# Nanobody edits against a CdiI immunity protein

The starting design was a 124-residue nanobody (VHH) set against a CdiI immunity protein domain-containing protein from Enterobacterales, possibly just one domain of it. All structures and binding outcomes here were computed, and none was measured.

Target sequence: MFIVYLWDKVVGESITALEDFPGNESFLIRDDRCRYPLLSELSNCDMEIFSDEQLGELREEISNLMRYELSGQDVQDYLLSVIALIDQADSDSKSILFSPF

Starting design: QVQLQESGGGLVQAGGSLRLSCAASGRTSSLKRIGWFRQAPGKEREFVATVRWSSDSTVYADFVKGRFTLSRDNAKNMVYLQMNSLKPEDTAVYYCGATPYYFTLDRADLANYWGQGTQVTVSS

Structure prediction before any mutation:
Amino acid sequence: MFIVYLWDKVVGESITALEDFPGNESFLIRDDRCRYPLLSELSNCDMEIFSDEQLGELREEISNLMRYELSGQDVQDYLLSVIALIDQADSDSKSILFSPF
Amino acid sequence: QVQLQESGGGLVQAGGSLRLSCAASGRTSSLKRIGWFRQAPGKEREFVATVRWSSDSTVYADFVKGRFTLSRDNAKNMVYLQMNSLKPEDTAVYYCGATPYYFTLDRADLANYWGQGTQVTVSS
């Protein structure tokens, strides 16, 4: 399960996290580098941090995941929450951290 | 499209009790988490207690120390804060705050909907 954090990379601390969503690795990890250059970096072995201009790219990848790949209301609501956290990170000049730990 | 309205504030002696109510109306089925925040004069609005709208998953700020209990009545779209063993430092405007997202809502800047607030004053 990934924990998705609003992250302060200057201090090296989490600001807050999304609520737990067990099994989210099954739809967040993508293996298509052409369609999902950022989400394809996710793995069960490492944390990944996205910042700055990557936030707009990540937002678009999540949006495409919702439109073209996935269904189910709970998954859609969770992905909307990921988008909302990205928008908060962008507004505050913070980062998004995905942690499998 | 969600409206929140607090009630139940007032003046109470230290050691006393007070029960706050928050009425939610509008598109309340979209809410994921709701709860209470407070703001003392000259301070930032701070988290008190929040609960998942669809369950009893509740989170409390450390300063609560078992003195406050958050409860909900989903049939009436109501959220309550029972405040016991009140102290003068609990004096603040108490706000109902809510989000339609899967946020833990342990920060005021993550709330999307706010009520107008209700004053709680604890005299020593």

Numbering runs sequentially along each chain rather than by an antibody scheme. Most contacts came from the binder's CDR3, which lay against a target helix (D77 to Q88), a strand (I15 to A17) and the loop after that strand (L18, E19). From CDR1, binder K32 formed a salt bridge with target D77, while binder R33 and R52, the latter in CDR2, paired with target E19. All edits were to the binder, and each mutant was built from and compared with the best design so far, called the parent.

Mutant 1. Y101Q+D109K changed two CDR3 residues. Y101 had rested on target helix residues L80, S81 and A84, and D109 had sat near the like charge of target D92. With these edits, predicted affinity fell sharply. The binder could not be placed with confidence. Losing the aromatic ring may have outweighed any benefit of reversing the charge, but the two effects could not be separated here.

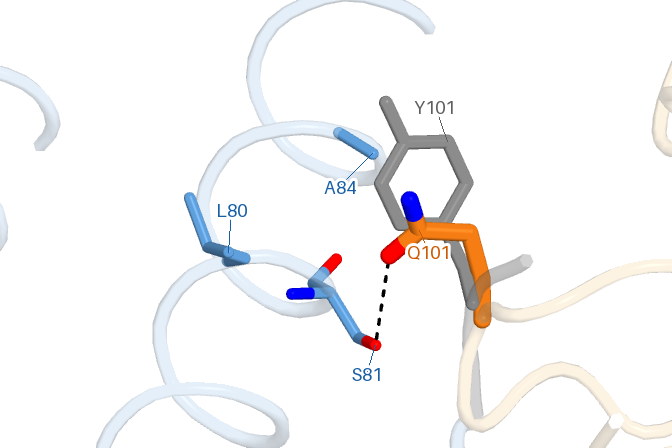
Y101Q beside target L80, S81 and A84, with the old side chain in gray, the new one in orange and target residues in blue. Only one of the repeated predictions is pictured each time, with dashes for its possible hydrogen bonds; the description keeps to bonds found in a majority of the models.

Mutant 2. R107W replaced a CDR3 arginine that had leaned on I15 of the target strand. After the edit, computed affinity was much lower. No reliable pose emerged, so contacts offered no explanation. The broad, rigid indole may have been hard to fit beside the strand.

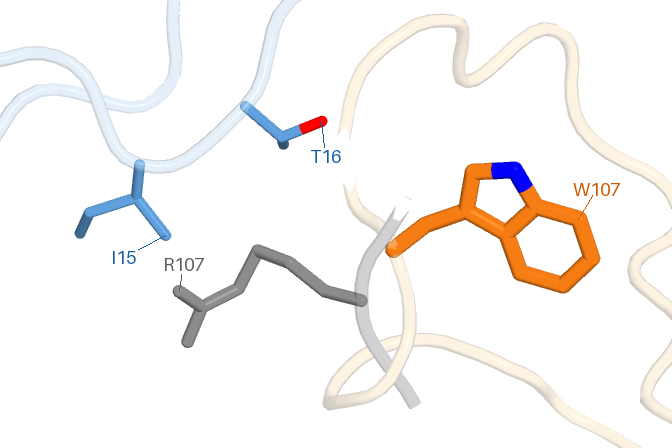
R107W with target I15 and T16.

Mutant 3. Y102M altered a CDR3 tyrosine that had touched target E19, D77, Y78 and S81, with its backbone hydrogen-bonded to S81 and to the backbone of E19. The mutant underperformed the parent in the prediction. Methionine kept those hydrogen bonds and still lay against Y78 and S81, but no longer packed against E19 or D77, and binder T104 lost its hydrogen bond to target T16. A slim chain probably filled the space between loop and helix less well than the ring.

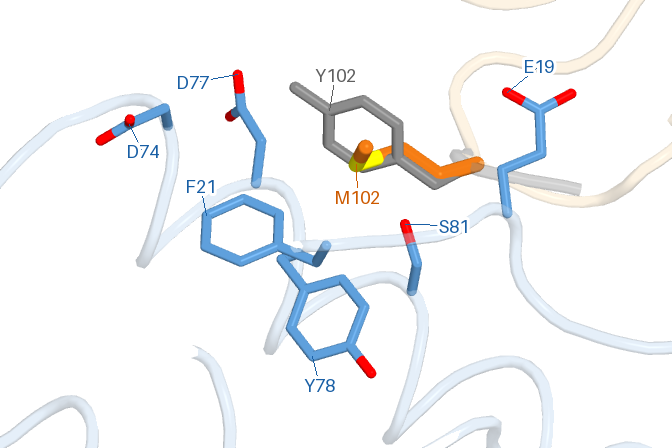
Y102M among target E19, F21, D77, Y78 and S81.

Mutant 4. Y102H put an imidazole in place of the same tyrosine, between target E19 and the helix. The change seemed to hurt predicted binding badly. The complex had no dependable arrangement. Aromatic character alone was apparently insufficient, perhaps because histidine is shorter and more polar.

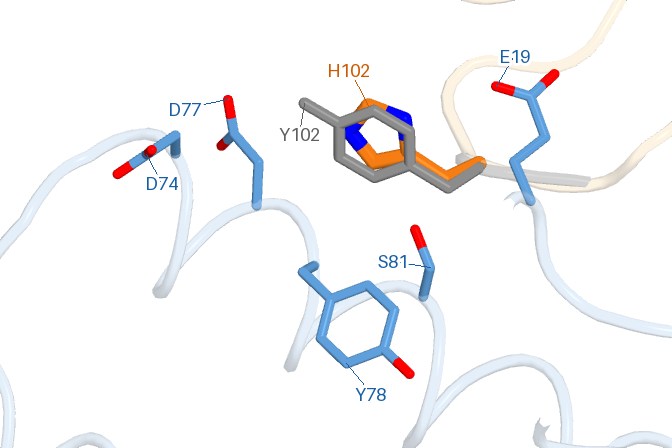
Y102H among target E19, D77, Y78 and S81.

Mutant 5. T104S+D106Y replaced two CDR3 residues that had each hydrogen-bonded to T16 on the target strand. With this pair, expected affinity dropped steeply. The binder's position became uncertain. Serine keeps a hydroxyl but lacks threonine's methyl, and tyrosine is far bulkier than aspartate, so either edit could have disturbed the fit along the strand.

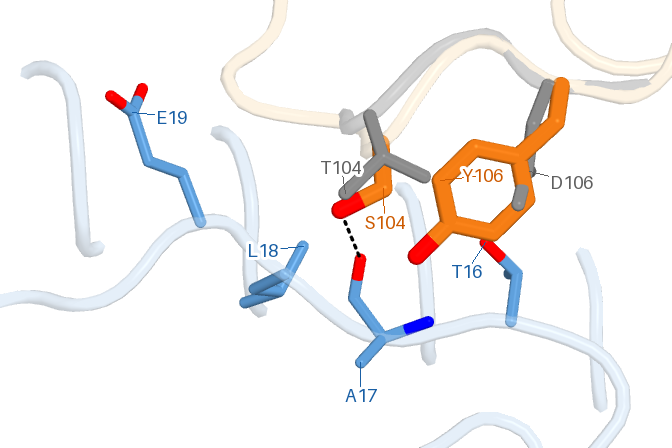
T104S+D106Y along target T16, A17, L18 and E19.

Mutant 6. F103N exchanged a CDR3 phenylalanine that had nestled among target L18, A84 and L85. Afterwards, modelled affinity was far below the parent's. No convincing binding mode remained. A small polar amide was probably a poor partner for this nonpolar patch where the target's loop meets its helix.

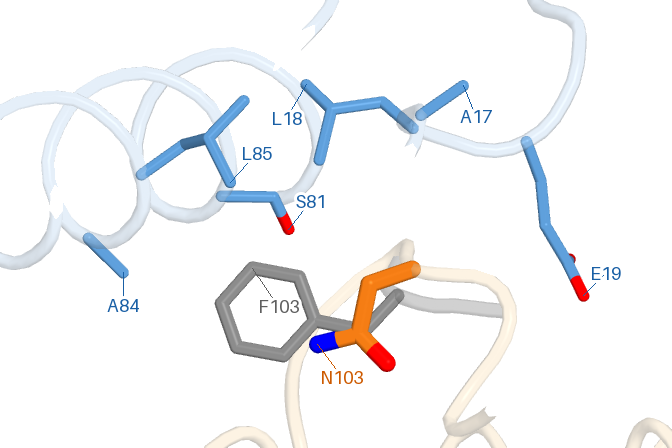
F103N facing target L18, A84 and L85.

Mutant 7. Y102V put a short, branched side chain where tyrosine had reached target E19, D77, Y78 and S81. This binder was predicted to trail the parent by a wide margin. Its docking was unresolved. Valine probably could not span the site, and branching next to the backbone may have strained the main-chain hydrogen bonds.

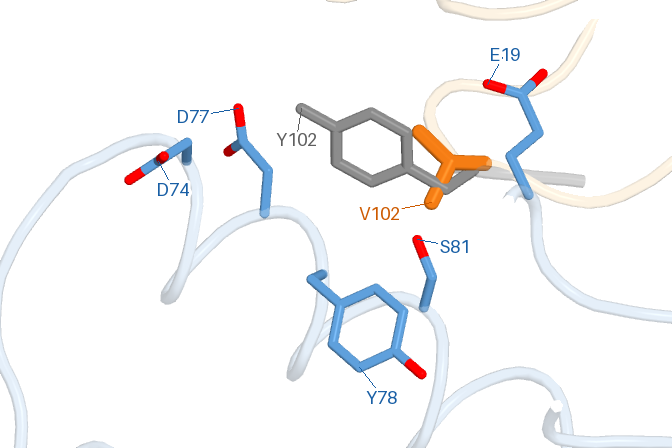
Y102V among target E19, D77, Y78 and S81.

Mutant 8. D109H removed the binder carboxylate that had lain near target D92. The change seemed to do little to predicted binding, and the parent was retained. H109 lay against target Q88, and binder R107 gained a hydrogen bond to the backbone of target I15. The like-charge pairing may have cost little to begin with, and the added contacts brought no clear benefit.

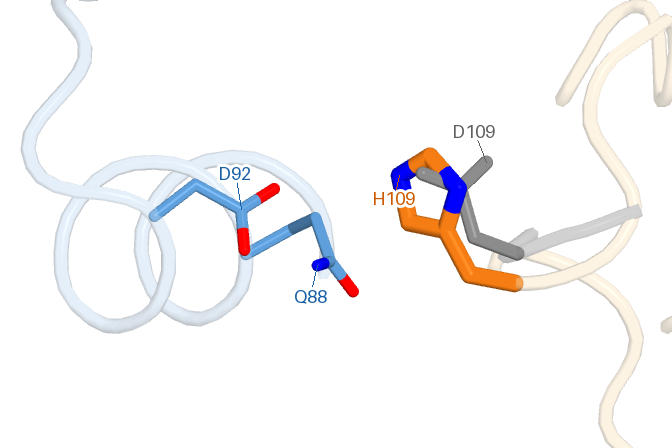
D109H near target Q88 and D92.

Mutant 9. Y101L substituted an aliphatic side chain for the ring that had covered target L80, S81 and A84. With leucine there, predicted affinity decreased greatly. No trustworthy pose was found. Hydrophobicity alone seemed inadequate, suggesting that this helix face suited the reach or flat surface of tyrosine.

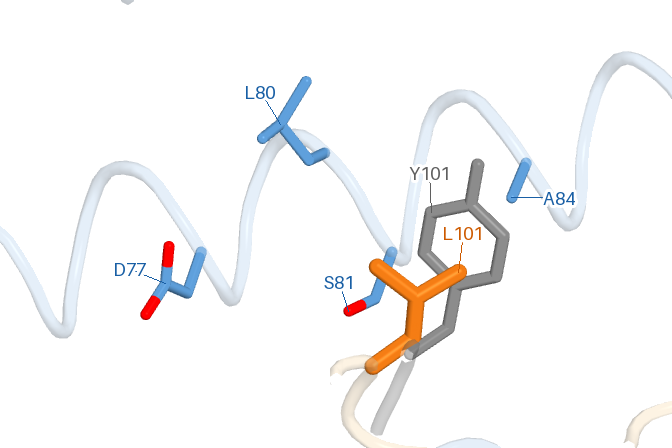
Y101L against target D77, L80, S81 and A84.

Mutant 10. D106T replaced the aspartate that had hydrogen-bonded to target T16. After the edit, computed affinity was about the same, so the parent stayed. T106 made no persistent contact with the target. The hydrogen bond therefore looked dispensable, perhaps because water could satisfy both partners about as well.

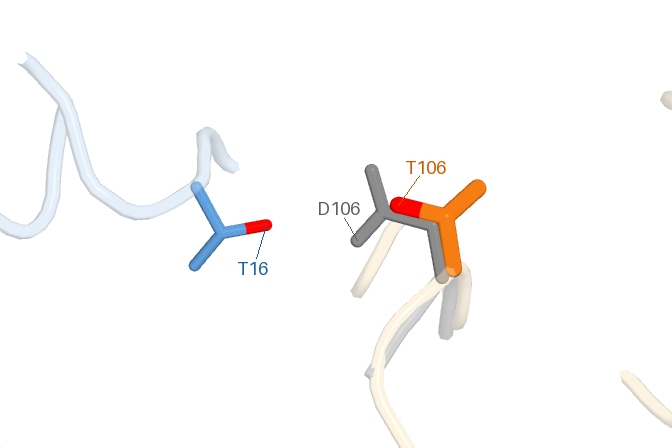
D106T beside target T16.

Mutant 11. F103K put lysine in place of the ring held by target L18, A84 and L85. The mutant fell far short of the parent in predicted binding. It could not be positioned reliably. Lysine has a long hydrocarbon stem, but burying its charged tip among nonpolar residues would probably be costly.

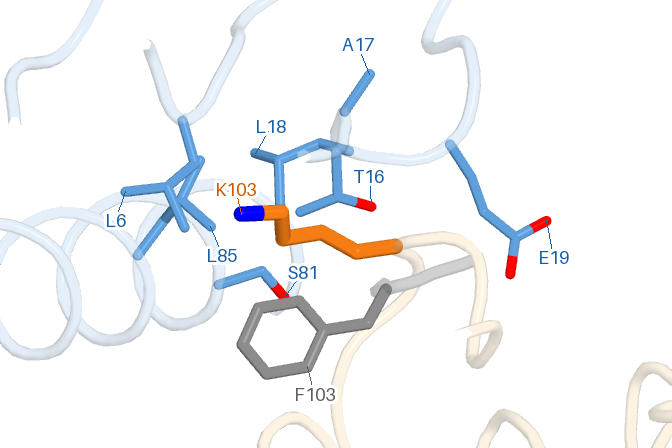
F103K laid onto the parent's pose, with target L6, L18, E19, S81 and L85.

Mutant 12. Y102I placed isoleucine at the site where tyrosine had bridged target E19 and the helix. The edit appeared very harmful to modelled binding. Again there was no settled pose. Like valine, isoleucine branches near the backbone and lacks tyrosine's reach, and the longer, unbranched methionine may have done less damage for that reason.

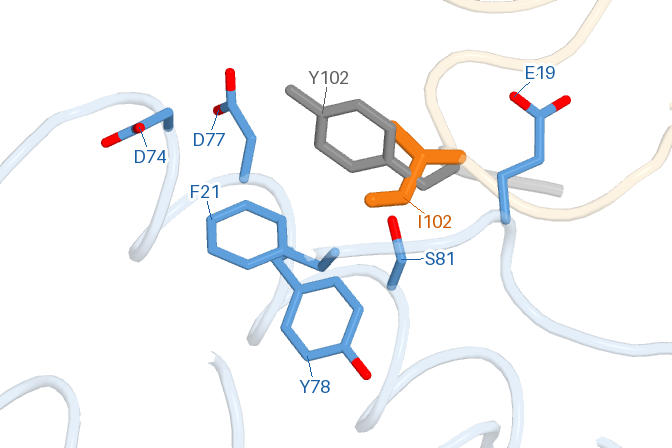
Y102I among target E19, F21, D77, Y78 and S81.

Mutant 13. Y101D introduced a carboxylate where the ring had lain across target L80, S81 and A84. With aspartate there, expected affinity went down sharply. The binding geometry was left undefined. A short, charged side chain would cover little of this largely nonpolar surface and might also be repelled by the acidic target.

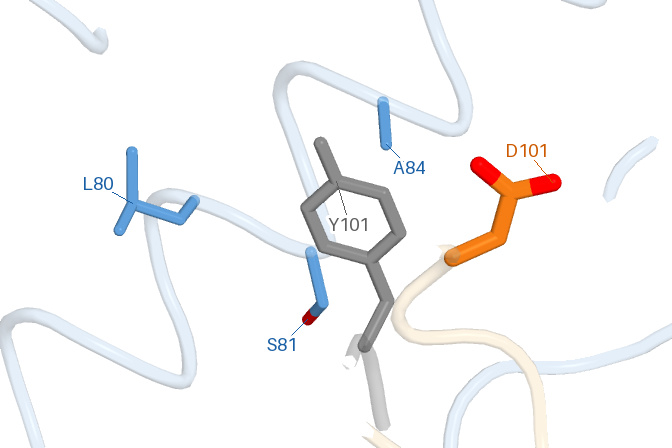
Y101D against target L80, S81 and A84.

Mutant 14. R107E reversed the charge of the residue that had leaned on target I15. After this edit, predicted affinity was higher, and the mutant became the parent. E107 still touched I15, while binder T104 gained hydrogen bonds to the backbone of target A17, including one from its own backbone. The benefit may have come from CDR3 settling better along the strand, since the glutamate formed no salt bridge.

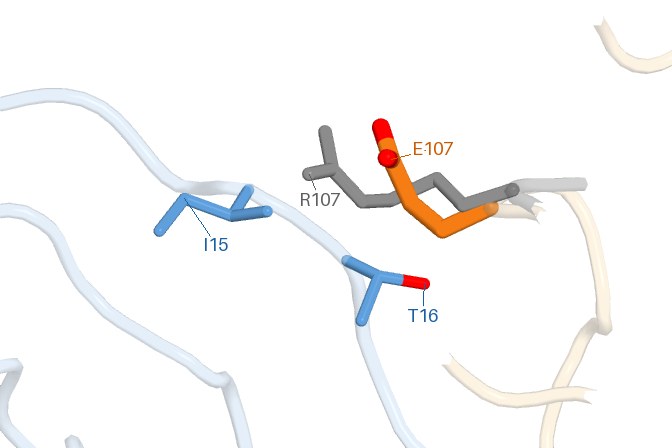
R107E with target I15 and T16.

Mutant 15. T104I+L110P was made on the parent carrying E107. T104 had hydrogen-bonded to the backbone of target A17, and CDR3 residue L110 had touched target T16 and Q88. The mutant was predicted to bind far more weakly than the parent. No credible pose was obtained. Isoleucine removed a hydroxyl, while proline removed leucine's reach and constrained the backbone, and this mutant alone could not apportion the loss.

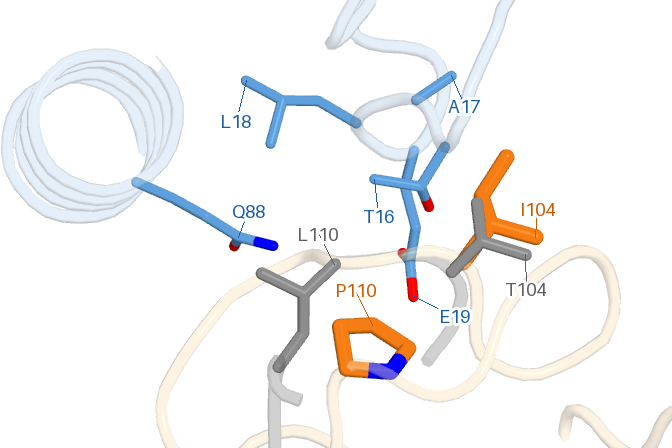
T104I+L110P with target T16, A17, L18, E19 and Q88.

Mutant 16. E107Y replaced the glutamate lying against target I15. The change seemed to help predicted binding, and it was carried forward. Y107 spread over target L6, I15 and T16. Binder T104 now touched target E19, and binder L110 traded its contact with T16 for one with L85. The ring probably covered more of the strands' nonpolar surface. Given the tryptophan result, shape seemed to matter more than sheer bulk.

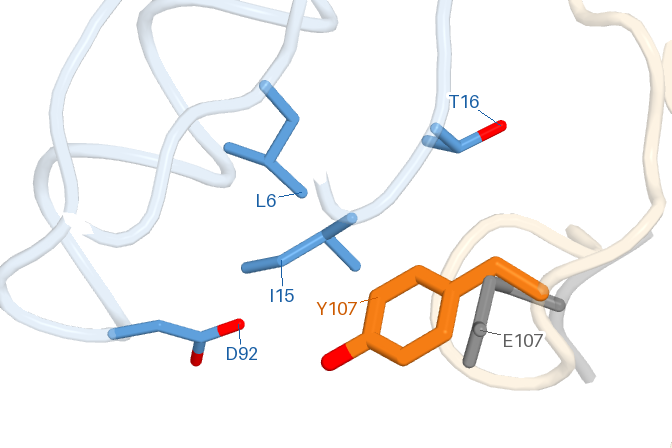
E107Y with target L6, I15, T16 and D92.

Mutant 17. F103L, made on the parent carrying Y107, shortened the side chain seated among target L18, A84 and L85. With leucine, computed affinity declined steeply. L103 only grazed L18, E19 and L85. Binder Y102 no longer packed against target S81, and binder T104 lost both its main-chain pairing with A17 and its contact with E19. The phenyl ring apparently filled the patch and steadied its neighbours in a way that even another hydrophobic residue could not.

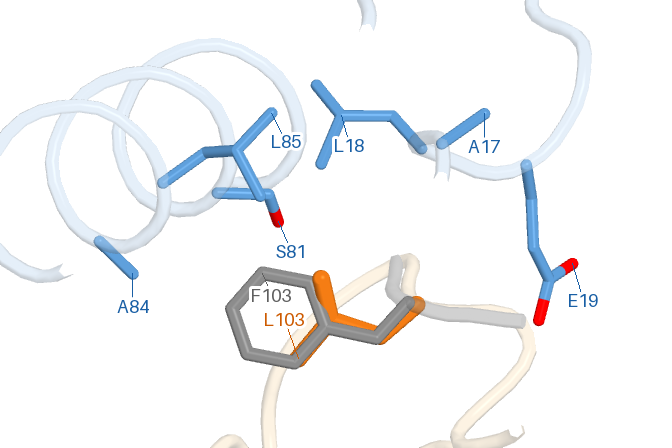
F103L facing target L18, E19, A84 and L85.

Mutant 18. S55D+T104I combined a CDR2 edit with a CDR3 edit. S55 had made no lasting target contact, whereas T104 had hydrogen-bonded to target T16 and A17 and touched E19. Predicted affinity was higher than the parent's, and both edits were kept. D55 also stayed clear of the target. I104 gave up the hydroxyl's hydrogen bonds but kept the main-chain pairing with A17 and lay against A17 and E19, while binder Y102 gained contact with target F21. Closer nonpolar packing was a plausible cause, though neither edit was tested alone. The result also pointed to L110P as the likelier problem in mutant 15, although the parents differed.

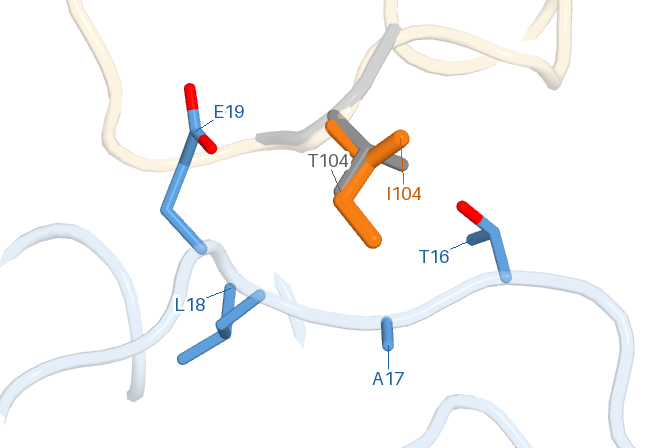
T104I along target T16, A17, L18 and E19.

Mutant 18 was the best design overall, differing from the start by S55D+T104I+R107Y. It had a confidently modelled interface and was predicted to bind far better than the starting design.

Final design: QVQLQESGGGLVQAGGSLRLSCAASGRTSSLKRIGWFRQAPGKEREFVATVRWSDDSTVYADFVKGRFTLSRDNAKNMVYLQMNSLKPEDTAVYYCGATPYYFILDYADLANYWGQGTQVTVSS

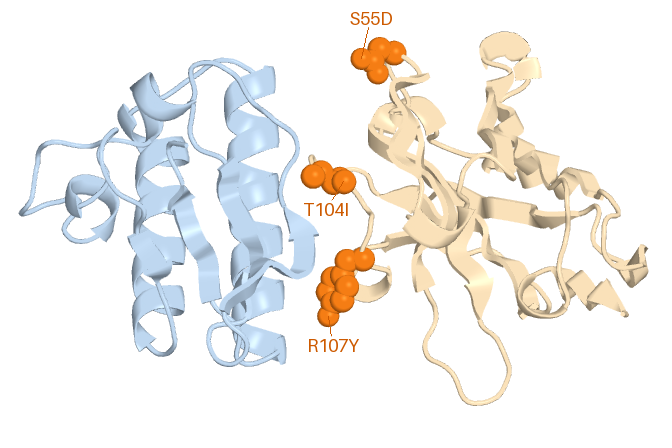
The final complex, with the target in pale blue, the binder in pale orange and the side chains that differ from the start as orange spheres.

For this target, the predictions favored an aromatic core in CDR3: Y101 on the helix at L80, S81 and A84, Y102 between the helix and E19 and F21, and F103 among L18, A84 and L85. Every replacement tried at these binder positions lowered predicted affinity, whether polar, charged or aliphatic.

Along the target strands, the predictions favored tyrosine at binder position 107, covering L6, I15 and T16, over glutamate or arginine, and strongly disfavored tryptophan. Binder position 104 paired with target A17 through its backbone and accepted isoleucine, at least alongside S55D. Binder L110 lay against target L85 and Q88, and proline there looked best avoided, though it was never tested alone. Binder positions 106 and 109 tolerated threonine and histidine respectively, without predicted gain. The salt bridges from binder K32 to target D77, and from binder R33 and R52 to target E19, remained in the final design, but no edit tested their contribution.